# Designing a minibinder for a MarR family regulator

A surface that mixes greasy side chains with charged ones poses a chemical dilemma. Covering the nonpolar groups is favorable, but stripping water from their charged neighbors is costly unless they receive new partners. An 80-residue helical minibinder faced this problem on its target, a DNA-binding MarR family transcriptional regulator.

Target sequence: MEQFTAVFIRLASVEQMSFTTLGVLHTLAGSGPMRLSELTASERVTQPAMTPLVTRLERDGLAVRSPDPSDRRAVLVQVTPAGAKVVESRRKERIDRLAALAGRLDPHHRQALAASLPALLEMARLAAQPHDRPTAPLPPAQ

Starting binder sequence: SSEEWLAVAKVLFHLVLTGFPELKGDPVAIFDLASLILLANMEEKKKETGDEDLEERVDEAVERLYDELVGNPEAYKAAQ

Every structure and binding verdict here came from computation rather than experiment. Each candidate carried one or two substitutions in the binder and was compared with the parent, the best design up to that point. Only a candidate that outranked its parent passed its substitutions on.

## Salt bridges and the loop after helix 1

The binder bearing Glu74Arg was predicted to hold the target about as well as the parent did. In helix 4, Glu74 had formed a salt bridge with target Arg44, whereas the arginine found no lasting partner. Elsewhere, binder Asp67 gained contact with target His26. The bridge apparently contributed little, or its loss was offset, and the starting design remained the parent.

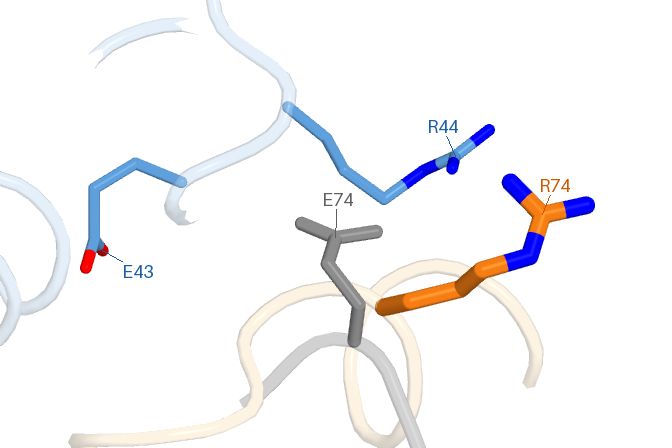
Glu74Arg near target Glu43 and Arg44, with the old side chain in gray, the new one in orange and target residues in blue. Throughout, dashed lines are the polar contacts of just the one model drawn; the text goes by what most predictions agree on, which may be fewer bonds.

In the modelled complex, Asp32Ser was a strongly affinity-reducing change. Asp32, in helix 2, had paired with target Arg94 while resting against target Phe8 and Leu98. With serine, the binder could not be placed reliably. A shorter, neutral side chain cannot make that salt bridge, which may have left the arginine poorly compensated beside nonpolar groups.

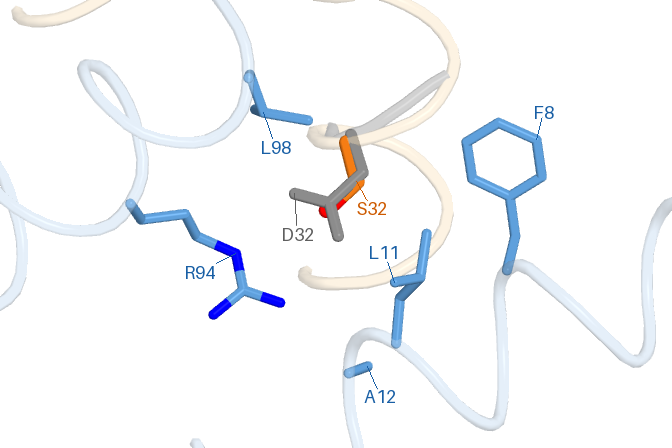
Asp32Ser laid onto the parent's pose, with target Phe8, Arg94 and Leu98.

When Leu23Trp was made, the binder was predicted to bind worse. Leu23 lay in the loop after helix 1, touching target Thr5 and Ile9. Tryptophan is also hydrophobic, but its broad, rigid ring may not have fitted there. No dependable bound arrangement emerged to confirm this.

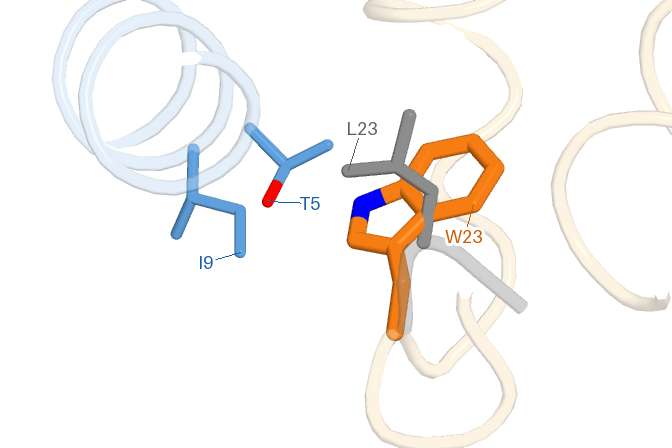
Leu23Trp superimposed on the parent's pose, beside target Thr5 and Ile9.

Asp32Glu amounted to a large loss for predicted binding. Glutamate retained the negative charge that had paired with target Arg94, yet the binder's position became uncertain. Charge alone therefore seemed insufficient. An extra methylene group changes where the carboxylate can sit, and the space beside target Phe8 and Leu98 may have suited only aspartate's reach.

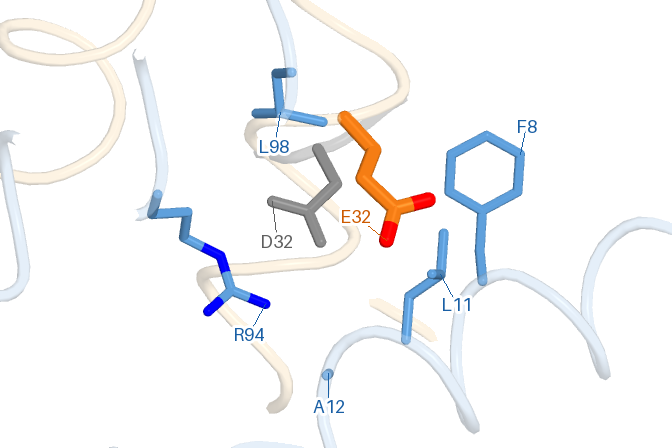
Asp32Glu overlaid on the parent's pose, among target Phe8, Ala12, Arg94 and Leu98.

## The nonpolar faces of helices 1 and 2

Relative to the parent, Leu12Phe with Leu38Phe made the computed interaction far weaker. Both leucines had touched target Leu117, and binder Leu12 also reached target Leu120. The candidate had no well-defined binding mode. The aromatic rings may have crowded this patch or disturbed the binder's own helix packing, but their separate effects were unknown.

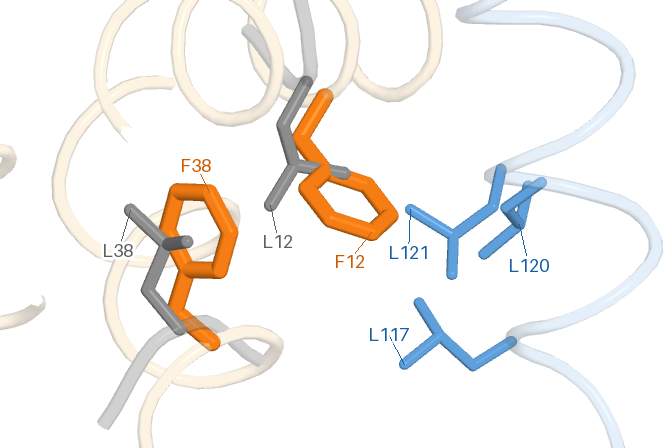
Leu12Phe and Leu38Phe with target Leu117, Leu120 and Leu121.

With Leu36Ile, predicted binding got worse. Leu36, in helix 2, had nestled among target Phe8, Leu101, Ala102 and Leu113, while the isoleucine version gave no trustworthy complex. Isoleucine has the same size but branches closer to the backbone, so this pocket probably selected for shape as well as hydrophobicity.

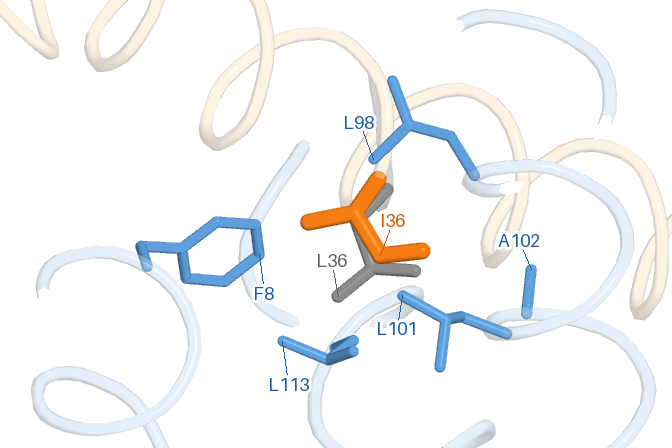
Leu36Ile among target Phe8, Leu101, Ala102 and Leu113.

The binder carrying Leu36Ala and Ala40Val was expected to stick less well than the parent. The first substitution removed most of the side chain from that pocket, and the second added bulk a helical turn away, where Ala40 had met target Leu113 and Ala114. Moving volume along the helix apparently did not preserve the fit, although the uncertain structure could not show which change mattered.

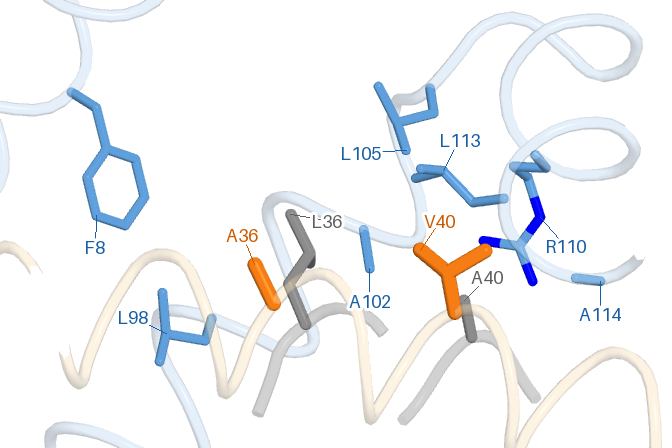
Leu36Ala and Ala40Val facing target Phe8, Ala102, Leu113 and Ala114.

Phe31Ala reduced the computed affinity. The ring of Phe31, in helix 2, had lain against target Arg94, and without it the binder took up no clear position. An aromatic face can cover an arginine's long side chain and interact favorably with its charge. Alanine's methyl group presumably offered too little to replace it.

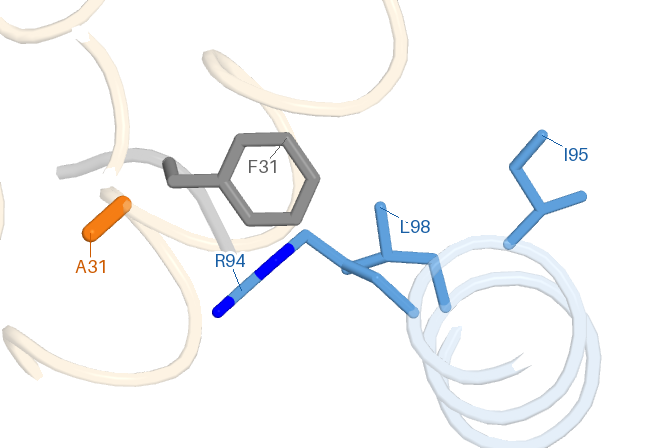
Phe31Ala beside target Arg94, Ile95 and Leu98.

When Ala40Val was made alone, the binder was predicted to bind worse. Its new contacts could not be read reliably, but the alanine's approach to target Leu113 and Ala114 suggested little room for branching. Valine also favors helices less than alanine does. This substitution could thus have contributed to the earlier paired loss, leaving the effect of Leu36Ala alone unresolved.

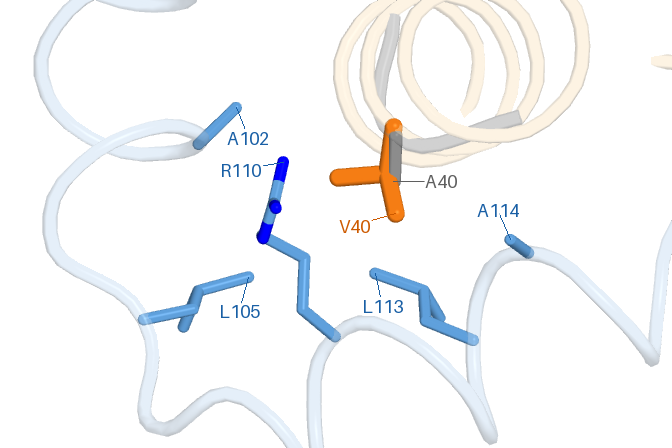
Ala40Val near target Arg110, Leu113 and Ala114.

## Polar and nonpolar neighbors across the helices

Asn41Asp with Tyr66Phe came out as a loss for modelled binding. Asn41, in helix 2, had hydrogen-bonded to the backbone of target Ala114 and touched target Leu117. Tyr66, in helix 3, had leaned on target Arg91 and Arg94. No convincing complex emerged, and the cost could have come from placing a charge against nonpolar surface, removing the tyrosine hydroxyl, or both.

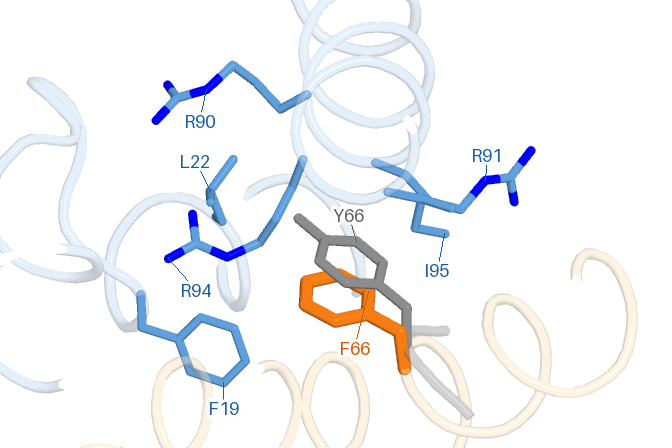
Tyr66Phe laid onto the parent's pose, with target Phe19, Arg91 and Arg94.

Compared with the parent, Val8Trp made the predicted interaction weaker. Val8 had brought helix 1 against target Leu121, whereas the tryptophan left the binder's placement in doubt. Extra nonpolar surface helps only where there is room for it, and this contact probably suited a compact side chain.

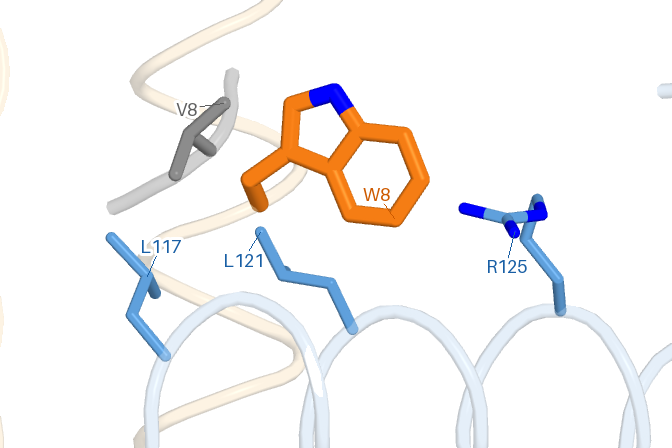
Val8Trp alongside target Leu117, Leu121 and Arg125.

As for Asp32Tyr, computed binding declined, though less steeply than with serine or glutamate. Tyrosine removed the charge that had paired with target Arg94, and no settled arrangement emerged. The contacts did not explain the milder penalty. Together, the replacements suggested that this position depended on both aspartate's charge and its geometry.

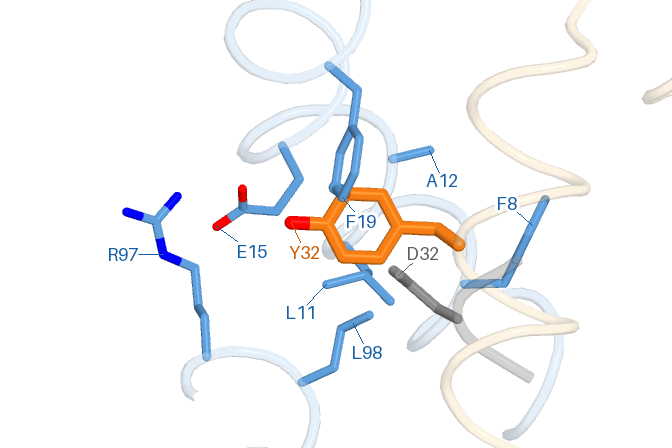
Asp32Tyr among target Phe8, Glu15, Phe19 and Leu98.

The binder bearing Glu44Gln was predicted to grip the target less well than the parent. Glu44, in helix 2, had formed a salt bridge with target Arg110 and touched target Gln111 and Ala114. Glutamine has nearly the same shape but no charge, so the missing bridge was the likeliest cause, although the candidate's own contacts were unresolved.

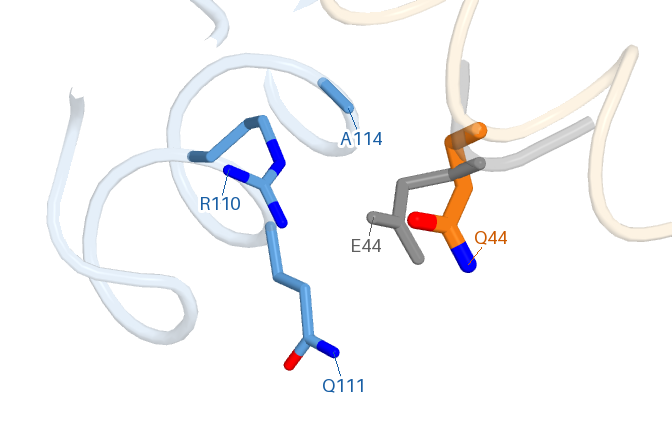
Glu44Gln with target Arg110, Gln111 and Ala114.

In the modelled complex, Asn41Ile was a strongly affinity-enhancing change, and this candidate became the parent. Isoleucine gave up the hydrogen bond to the backbone of target Ala114 but lay against target Leu113, Ala114 and Leu117. A hydrocarbon probably suited these surroundings better than an amide, which must shed water to be buried. That reading also fitted the loss in the candidate containing Asn41Asp.

The binder shifted as well. In helix 1, its Trp5, Val8 and Val11 gained contacts with target Leu117, Leu120 and Met123, respectively. Binder Leu12 left target Leu117, and binder Leu15 left target Leu120 and Ala124. Some of the benefit may have come from this repacking.

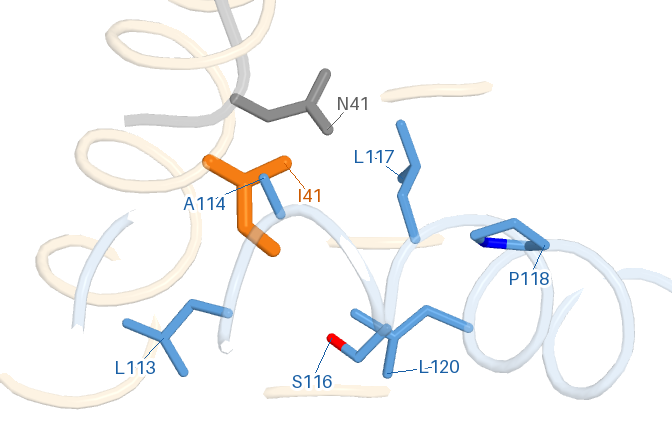
Asn41Ile facing target Leu113, Ala114 and Leu117.

## The flanks of helices 2 and 3

Once Asp59Lys was made, the binder was predicted to bind better, and the substitution was carried forward. Asp59, in helix 3, had made no persistent contact with the target. Lysine reached target Ile95 and formed a salt bridge with target Asp96, while binder Asp67 gained a hydrogen bond to target His26. Replacing a short acid with a long, positive side chain plausibly turned the target's negative charge into an attraction.

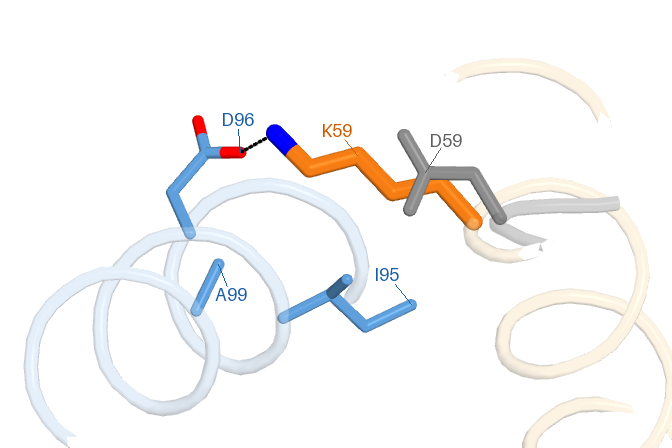
Asp59Lys near target Ile95, Asp96 and Ala99.

Lys45Thr was essentially a non-event for predicted binding. In this parent, Lys45 of helix 2 rested on target Leu117. The shorter threonine only grazed that leucine, and binder Leu36 picked up a contact with target Phe4. The lysine's contact seemed to be minor or easily compensated, and the parent stayed unchanged.

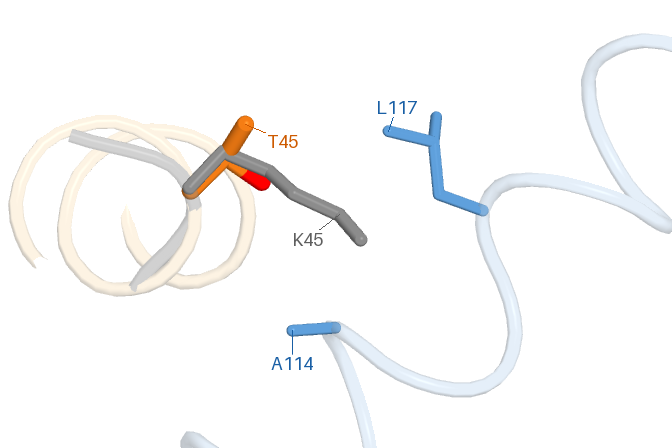
Lys45Thr beside target Ala114 and Leu117.

## Around target Phe19

Relative to the parent, Leu15Ile with Val28Glu made the computed interaction stronger, and both were kept. In helix 1, Ile15 touched target Met123 just as the leucine had. In helix 2, Glu28 retained the valine's contact with target Phe19, hydrogen-bonded to that residue's backbone and reached target Ser18 and Arg94.

Binder Phe31, Tyr66 and Tyr76 also gathered against target Phe19, while binder Asp67 lost its hydrogen bond to target His26. A carboxylate can accept a hydrogen bond from a backbone amide, which made Glu28 a plausible contributor, but neither substitution was tried alone.

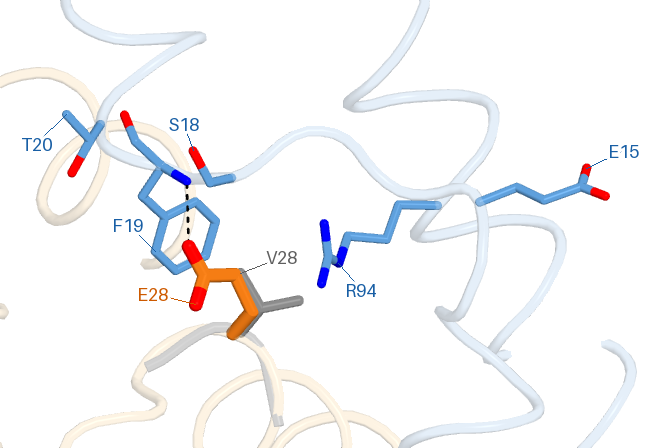
Val28Glu with target Ser18, Phe19 and Arg94.

With Leu33Pro and Tyr76His, predicted binding got far worse, and neither was retained. Leu33 had touched target Thr5 and Ile9, whereas the proline met target Phe8. In helix 4, His76 kept the tyrosine's contact with target Phe19.

The binder shifted, and its Glu28 gained a salt bridge with target Arg94 but lost both its contact with target Ser18 and its backbone hydrogen bond. Binder Phe31 exchanged target Phe19 for Leu98. Proline lacks the amide hydrogen that helices rely on, so distortion of helix 2 was a reasonable suspicion, though the histidine could not be cleared.

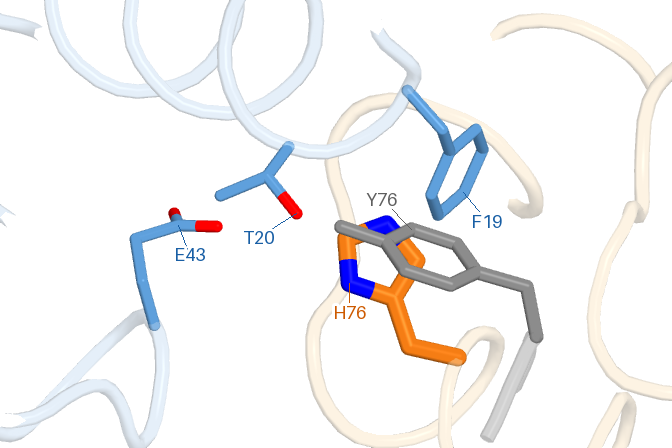
Tyr76His near target Phe19, Thr20 and Glu43.

The binder bearing Leu17Arg and Tyr76Arg was predicted to stick better than the parent, and both substitutions were adopted. Position 17, in helix 1, had no consistent target partner before or after. Arg76 stayed against target Phe19, hydrogen-bonded to its backbone, touched target Thr20 and formed a salt bridge with target Glu43.

Nearby, binder Pro73 met target Arg44. Binder Glu44 and Glu74 lost close packing with target Arg110 and Arg44, respectively, but kept their salt bridges. The contacts pointed to the reach and charge of Arg76, although an indirect contribution from Arg17 remained possible.

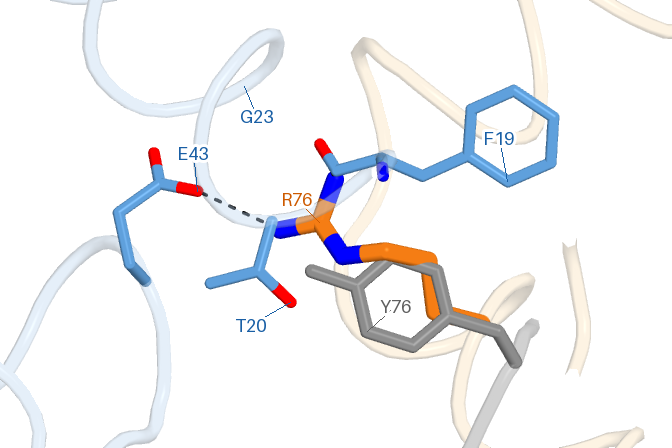
Tyr76Arg near target Phe19, Thr20, Gly23 and Glu43.

## The whole interface

The best design combined Leu15Ile, Leu17Arg, Val28Glu, Asn41Ile, Asp59Lys and Tyr76Arg. It was predicted to bind far better than the starting design, and its interface was modelled with confidence.

Final binder sequence: SSEEWLAVAKVLFHIVRTGFPELKGDPEAIFDLASLILLAIMEEKKKETGDEDLEERVKEAVERLYDELVGNPEARKAAQ

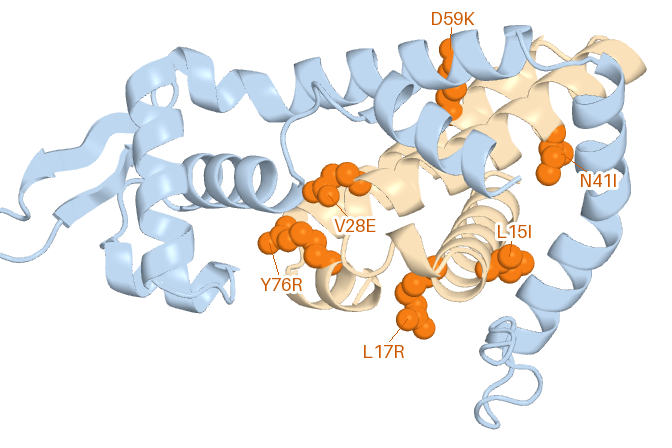
The final complex, with the target in pale blue, the binder in pale orange and side chains that differ from the start as orange spheres.

Against this target, the predictions favored a closely fitted nonpolar face on binder helix 2. That meant leucine at 36 for the pocket by target Phe8, a small alanine at 40, and isoleucine at 41 against target Leu113, Ala114 and Leu117. They also preferred the ring of binder Phe31 beside target Arg94 and a compact valine at binder position 8.

Around that face, they favored well-placed charges: binder Asp32 for target Arg94, binder Glu44 for target Arg110 and binder Lys59 for target Asp96. Binder Glu28 and Arg76, which engaged the backbone of target Phe19, also belonged to favored candidates, though each arrived with another substitution. Binder positions 45 and 74 tolerated the replacements tried.

The predictions argued against changing the length or charge of binder Asp32, neutralizing binder Glu44, branching near the backbone at binder positions 36 and 40, and placing tryptophan at 8 or 23. Paired substitutions also cautioned, less conclusively, against phenylalanines at binder positions 12 and 38, an acid at 41 and proline within helix 2.